A protein surface that mixes oily and charged side chains poses a double problem: a binder must cover the nonpolar groups while leaving the charges either paired or in water. The site here, a mostly helical patch on 50S ribosomal protein L17 from Candidatus Niyogibacteria, sets leucine, methionine and proline among arginines, serines and a glutamate.

Target sequence: MRHRKKGRKFGRVRKTRKAFLKSVLRSFVERGKIETTLARAKTVGSLAEKLVTKAKKGGLSKRREIMFWLTPSQTSKILEISQAFKNRRGGYTRITRTRRREHDKAEMAILEFVK

The starting design is an 82-residue minibinder: DKLKEKKEILKKAVNEVIEILKSKPNYDEEDVEVFEKVLKWIEEDDNVDRLLSIFSFFVRDVGEEKLEKIAEEAAEKIKELN

Every structure is modeled and every statement about binding is a prediction drawn from those models, with nothing measured. Each step mutates the template, meaning the best design so far.

Q: What follows from p.Phe35Leu/p.Phe58Tyr/p.Asp61Asn, across binder helices 2 and 3?

A: Predicted affinity decreases sharply, and the template stays. In the template, Phe35 rests on target Leu60 and Phe58 on target Arg63 and Met67. Binder Asp61 forms a salt bridge with that arginine and a hydrogen bond to the target's Gly59 backbone. Neutral asparagine cannot keep the charge pairing, but the variant has no reliable pose and no single mutation can be blamed.

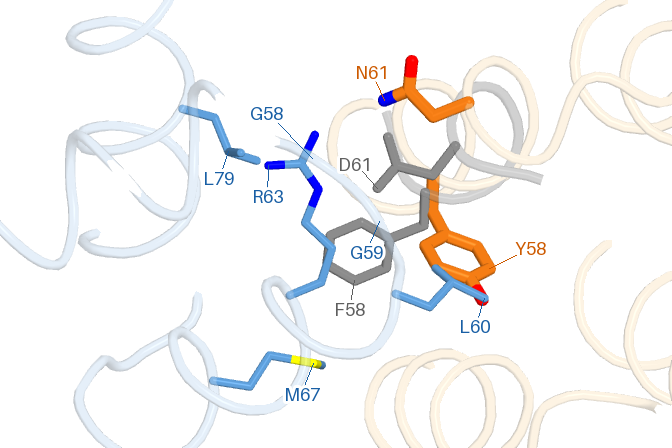
Mutations p.Asp61Asn/p.Phe58Tyr are overlaid on the template's pose, with old side chains gray, new ones orange and target residues, including Gly59, Leu60, Arg63 and Met67, blue. Dashes in these pictures mark polar contacts in a single prediction; the description keeps to bonds found in a majority of the models.

Q: How does p.Glu30Leu/p.Asp45Lys/p.Arg50Pro fare, in helix 2, a loop and helix 3 respectively?

A: It ranks lower and is dropped. The template's Glu30 pairs with target Arg64, its Asp45 meets target Pro72, and its Arg50 lies along target Pro72, Ser73 and Ser76. The new contacts are uncertain. Proline lacks a backbone amide hydrogen and may disturb helix 3, though this step does not isolate it.

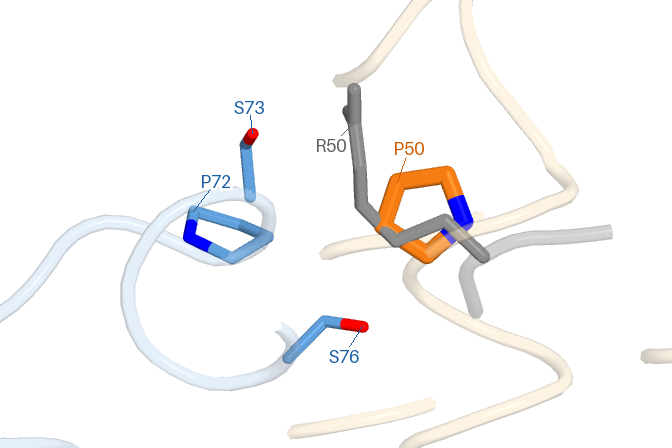
Mutation p.Arg50Pro is shown beside target Pro72, Ser73 and Ser76.

Q: What is the effect of p.Asp45Phe/p.Phe57Tyr, in the loop and helix 3?

A: The pair is predicted to be tolerated, with no clear gain, so it is not kept. Binder Phe45 meets target Pro72 as the aspartate does. Binder Phe57 leans on target Leu79 and Gln83; tyrosine keeps the leucine contact, hydrogen-bonds to the glutamine and reaches target Arg63. Losses elsewhere, including binder Asp61's bond to target Gly59, may offset these additions.

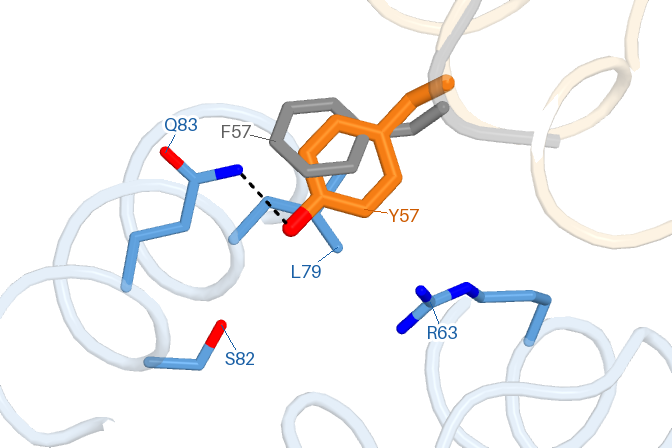
Mutation p.Phe57Tyr appears with target Arg63, Leu79, Ser82 and Gln83.

Q: Where does p.Trp41His/p.Phe57Val/p.Phe58Gln, in helices 2 and 3, rank?

A: It ranks far lower, leaving the template unchanged. Binder Trp41 spreads over target Met67, Thr71, Pro72 and Thr75, while the phenylalanines cover target Arg63, Met67, Leu79 and Gln83. Smaller or more polar replacements probably bury less of this surface, although the variant cannot be placed with confidence.

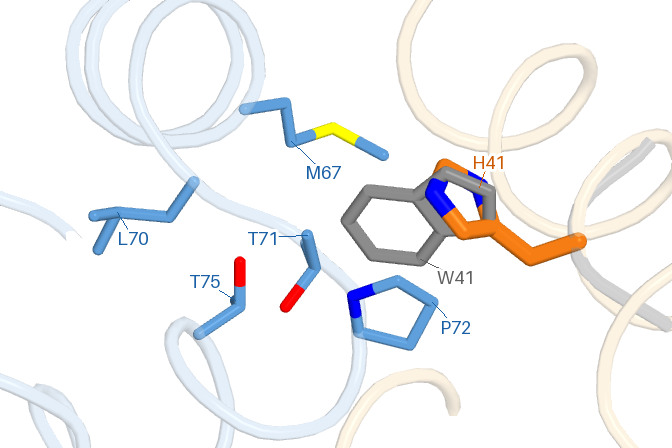
Mutation p.Trp41His is overlaid on the template's pose near target Met67, Thr71, Pro72 and Thr75.

Q: What happens with p.Trp41Val/p.Asp61Met, in the same helices?

A: The variant is expected to be a much weaker binder and is set aside. No dependable pose emerges. Valine lacks the broad ring that spans target Met67 and Pro72, and methionine has no charge to offer target Arg63, so either mutation could be responsible.

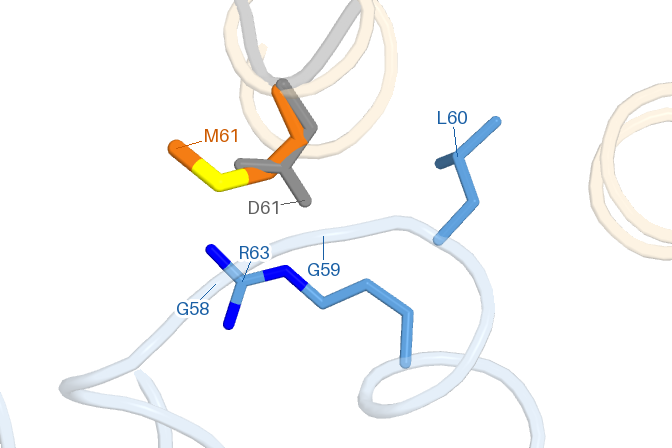
Mutation p.Asp61Met is laid onto the template's pose beside target Gly58, Gly59, Leu60 and Arg63.

Q: How does the design respond to p.Phe35Tyr/p.Arg50Asp/p.Leu51Trp, again in helices 2 and 3?

A: The combination is predicted to be severely damaging and is discarded. It adds a hydroxyl to the ring against target Leu60, reverses a charge beside target Ser73 and Ser76, and enlarges a residue that only grazes target Pro72. Crowding or misplaced polarity is plausible, but there is no trustworthy pose to decide between them.

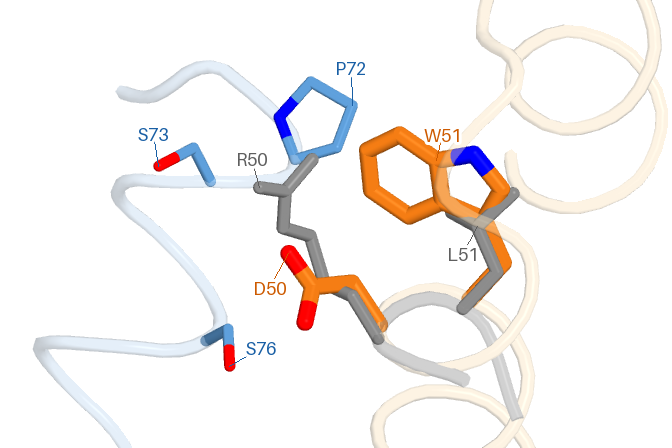
Mutations p.Arg50Asp/p.Leu51Trp are overlaid on the template's pose by target Pro72, Ser73 and Ser76.

Q: What comes of p.Glu30Leu/p.Ile54Thr, in helices 2 and 3?

A: Predicted affinity decreases steeply, so the template stands. Leucine cannot make the salt bridge to target Arg64. Binder Ile54 nestles against target Pro72, Thr75 and Ser76, and a smaller, polar threonine may fill that space poorly. The variant's own contacts are unresolved.

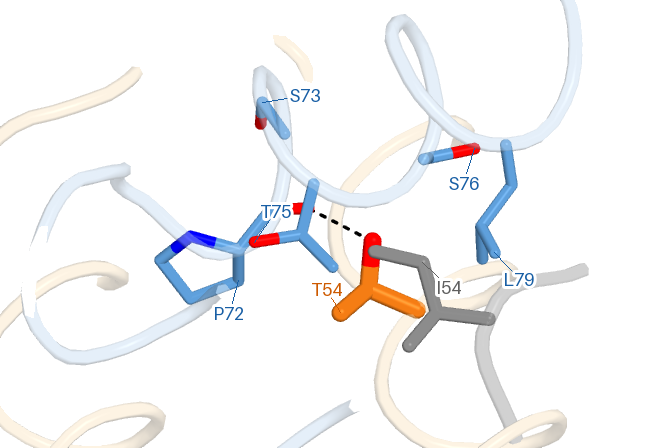
Mutation p.Ile54Thr is shown among target Pro72, Thr75, Ser76 and Leu79.

Q: What does p.Glu30Asp do alone in helix 2?

A: It ranks about level with the template, which is retained. Aspartate is one methylene shorter than glutamate but keeps both the packing and the salt bridge with target Arg64, consistent with so little change.

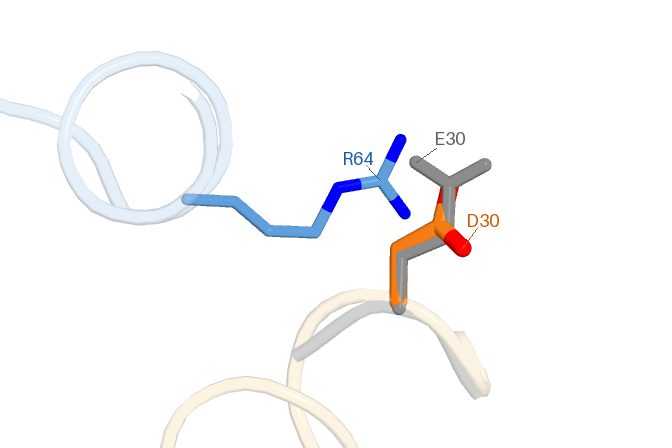
Mutation p.Glu30Asp appears next to target Arg64.

Q: And p.Glu30Asp/p.Ile54His/p.Phe58Trp, which adds two mutations in helix 3?

A: This variant is predicted to bind far more weakly and is not kept. Since the aspartate is tolerated alone, suspicion falls on the other mutations. Histidine brings a polar ring where isoleucine fits against target Thr75, and tryptophan may be too bulky beside target Arg63 and Met67. No reliable pose confirms either idea.

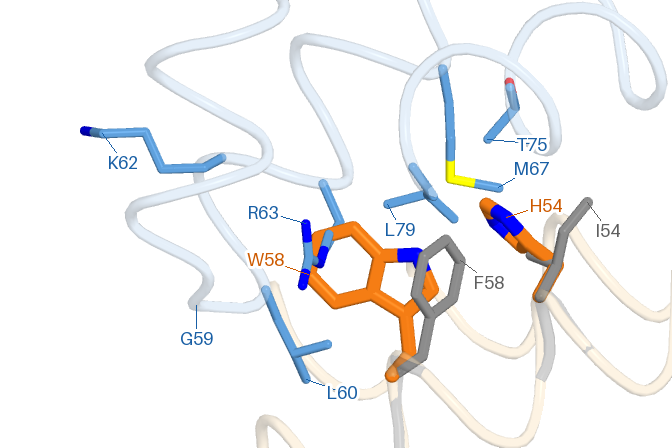
Mutations p.Ile54His/p.Phe58Trp are laid onto the template's pose near target Leu60, Arg63, Met67, Thr75 and Leu79.

Q: How does p.Arg50Ala, in helix 3, compare?

A: Predicted affinity increases, and this design becomes the template. Alanine hardly reaches target Pro72, Ser73 and Ser76, which the arginine lies against. Binder Phe35 and Val62 also lose target Leu60, and binder Asp61 loses its bond to target Gly59, so the contacts do not explain the gain. Alanine's preference for helices may contribute, as may removing a long, flexible cation.

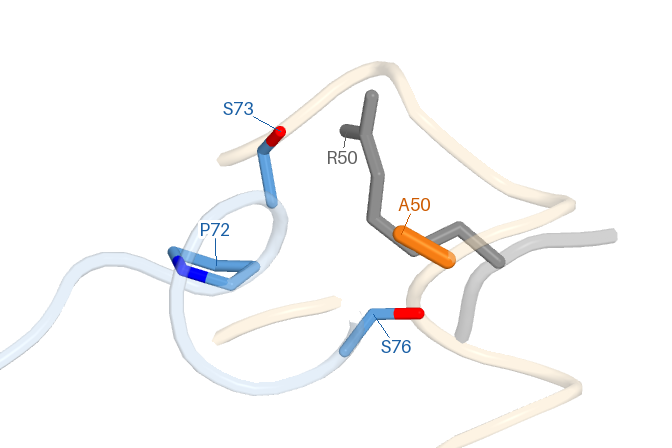
Mutation p.Arg50Ala is shown with target Pro72, Ser73 and Ser76.

Q: What results from p.Phe57Tyr/p.Phe58Leu, neighbors in helix 3?

A: The design is predicted to bind much more tightly, and both mutations enter the template. Binder Tyr57 keeps target Leu79 but lets go of Gln83. Binder Phe58 covers target Leu60, Arg63 and Met67 in the outgoing template, and leucine gives up the methionine, which binder Val34 now touches. Binder Phe35 regains target Leu60, and binder Asp61 regains its backbone hydrogen bond. The smaller leucine may let the helices settle better, but neither mutation is tested alone.

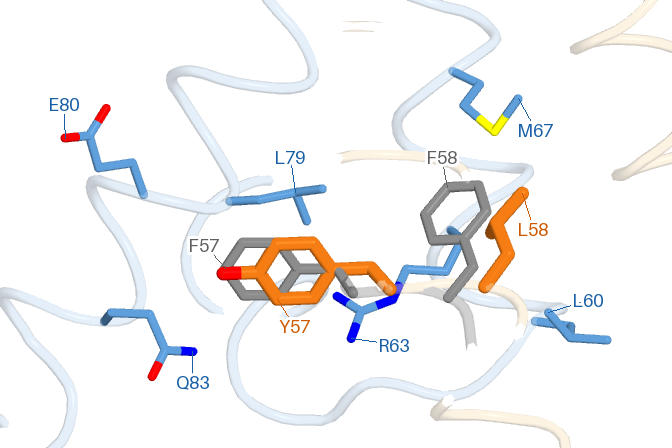
Mutations p.Phe58Leu/p.Phe57Tyr appear with target Leu60, Arg63, Met67, Leu79, Glu80 and Gln83.

Q: What about p.Ile9Val/p.Val38Leu, in helices 1 and 2?

A: Predicted affinity is essentially unchanged, and so is the template. Binder position 9 has no persistent target contact with either side chain, and position 38 only brushes target Met67 before and after. Binder Val34 loses that methionine at no evident cost.

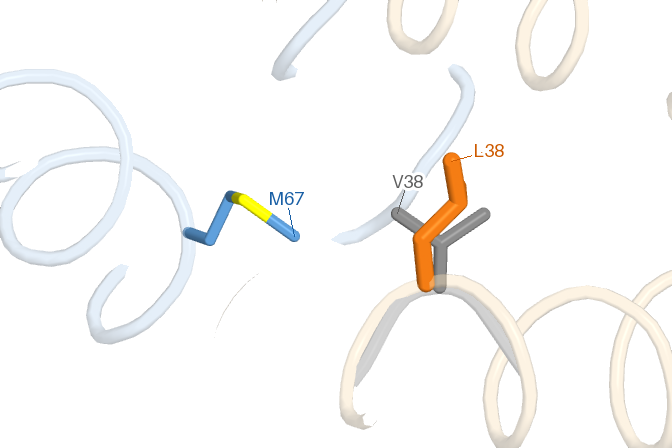
Mutation p.Val38Leu is shown near target Met67.

Q: How does p.Glu30Lys/p.Ser53Asn/p.Leu58Met, across helices 2 and 3, turn out?

A: The set is predicted to be advantageous and is carried forward. Binder Ser53 scarcely reaches target Ser76, whereas the longer asparagine hydrogen-bonds to target Ser76 and Glu80. Binder Tyr57 also bonds to that glutamate, and Met58, like the leucine, lies on target Leu60 and Arg63. Binder Lys30 forfeits the salt bridge to target Arg64, and binder Val34 loses target Met67. The new hydrogen bonds may outweigh these losses, though the credit cannot be divided.

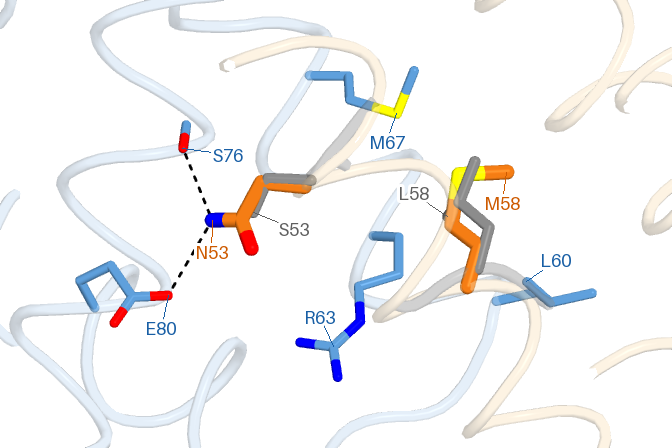
Mutations p.Leu58Met/p.Ser53Asn appear with target Leu60, Arg63, Met67, Ser76 and Glu80.

Q: What follows from p.Asp31Tyr/p.Tyr57Asn, in helices 2 and 3?

A: The variant ranks far lower and is dropped. Binder position 31 still meets target Leu60, but the pose shifts. Binder Asn57 retains only target Leu79, losing the tyrosine's packing on target Arg63 and Gln83 and its bond to Glu80. Binder Asn53 also loses that glutamate, and binder Asp61 its packing on the arginine. The ring's reach probably matters, though added bulk at position 31 could also move the binder.

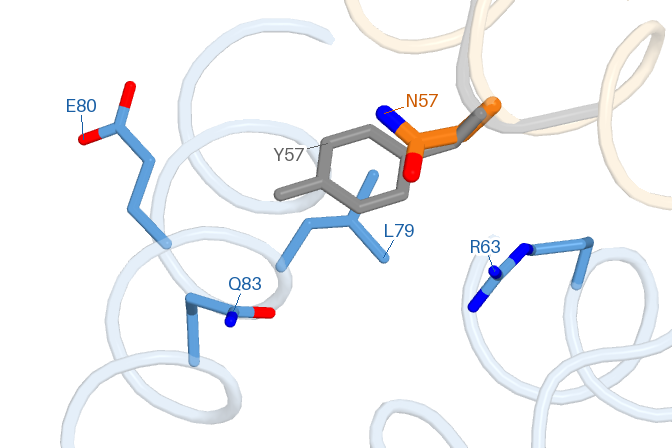
Mutation p.Tyr57Asn is shown among target Arg63, Leu79, Glu80 and Gln83.

Q: What is predicted for p.Trp41Gly/p.Leu51Val/p.Asn53Asp, in the same helices?

A: It is expected to be a far weaker binder, so the template holds. Binder Gly41 loses nearly all the tryptophan's contacts, only skimming target Pro72. Binder Val51 keeps that proline and adds target Ser73. Binder Asp53 loses the asparagine's hydrogen bonds, perhaps repelled by target Glu80, and binder Tyr57 loses its bond too. New contacts, such as binder Val38 on target Met67, apparently do not compensate.

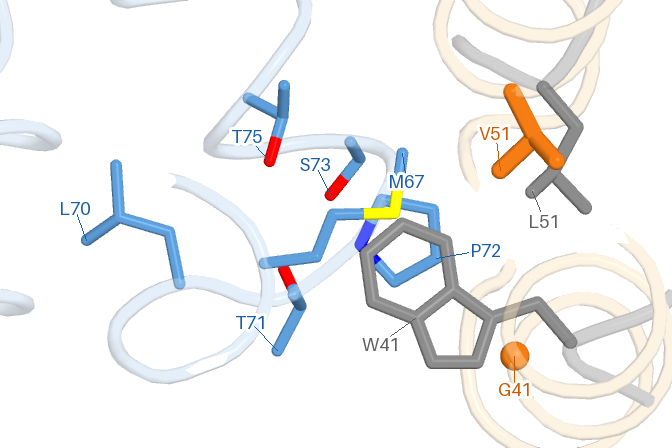
Mutations p.Trp41Gly/p.Leu51Val appear beside target Met67, Thr71, Pro72, Ser73 and Thr75.

Q: How does p.Lys37Leu, in helix 2, fare?

A: It is predicted to be tolerated, ranking about the same, and is not adopted. Both side chains rest on target Met67, suggesting that lysine's hydrocarbon stem already does what leucine can. Binder Glu33 gains a salt bridge with target Arg64, while binder Val62 loses target Leu60.

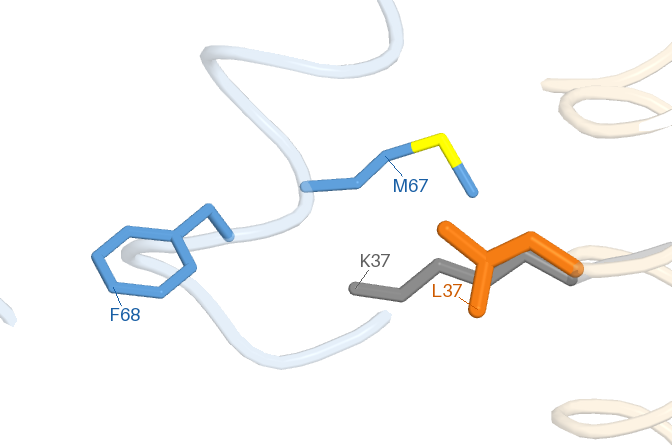
Mutation p.Lys37Leu is shown with target Met67 and Phe68.

Q: What does p.Phe35Glu/p.Lys37Glu/p.Asp45Ala do in helix 2 and the loop?

A: Predicted affinity decreases greatly, and the template remains. The original residues touch target Leu60, Met67 and Pro72, respectively. Carboxylates are costly to strip of water against leucine and methionine, a plausible cause, although the variant yields no credible pose.

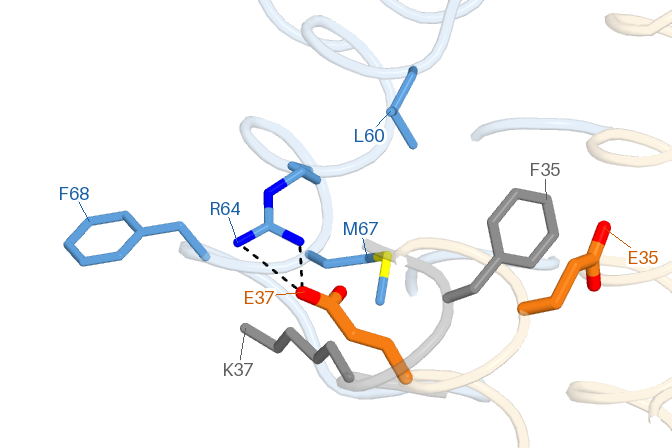
Mutations p.Lys37Glu/p.Phe35Glu appear near target Leu60, Arg64, Met67 and Phe68.

The best design overall carries p.Glu30Lys/p.Arg50Ala/p.Ser53Asn/p.Phe57Tyr/p.Phe58Met. It has a confidently modeled interface and is predicted to bind far more tightly than the start.

Final sequence: DKLKEKKEILKKAVNEVIEILKSKPNYDEKDVEVFEKVLKWIEEDDNVDALLNIFSYMVRDVGEEKLEKIAEEAAEKIKELN

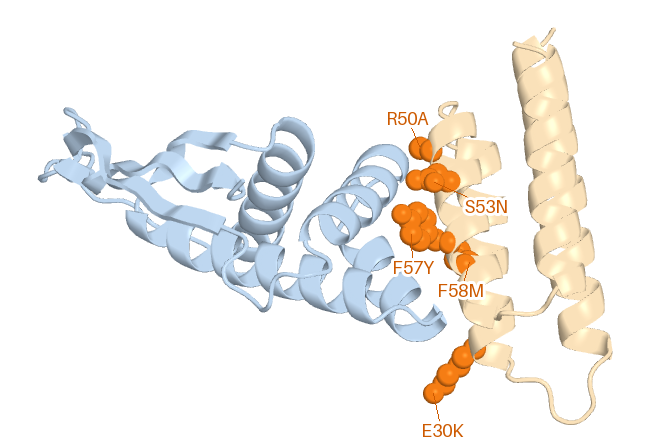
The whole final complex shows the target in pale blue and the binder in pale orange, with side chains that differ from the start as orange spheres.

The predictions favor a nonpolar center with well-matched polar groups around it. In the center, binder Trp41 offers a broad ring to target Met67, Thr71, Pro72 and Thr75, with the branched Ile54 alongside. Binder Phe35 covers target Leu60, and a flexible nonpolar side chain at position 58, leucine or methionine, lies on target Leu60 and Arg63. Around these, binder Tyr57 combines packing on target Leu79 with a hydrogen bond to Glu80, binder Asn53 offers a neutral amide to target Ser76 and Glu80, and binder Asp61 pairs with target Arg63 and the Gly59 backbone. Alanine is favored over arginine at binder position 50, position 37 accepts lysine or leucine, and the salt bridge from position 30 appears dispensable.

The predictions disfavor designs that shrink binder Trp41, remove the ring at 57, neutralize Asp61, put polar residues at 54, enlarge the ring at 58, or place acids against target Leu60, Met67 or Glu80. These cautions all come from combined mutations, so each is an inference about the individual position.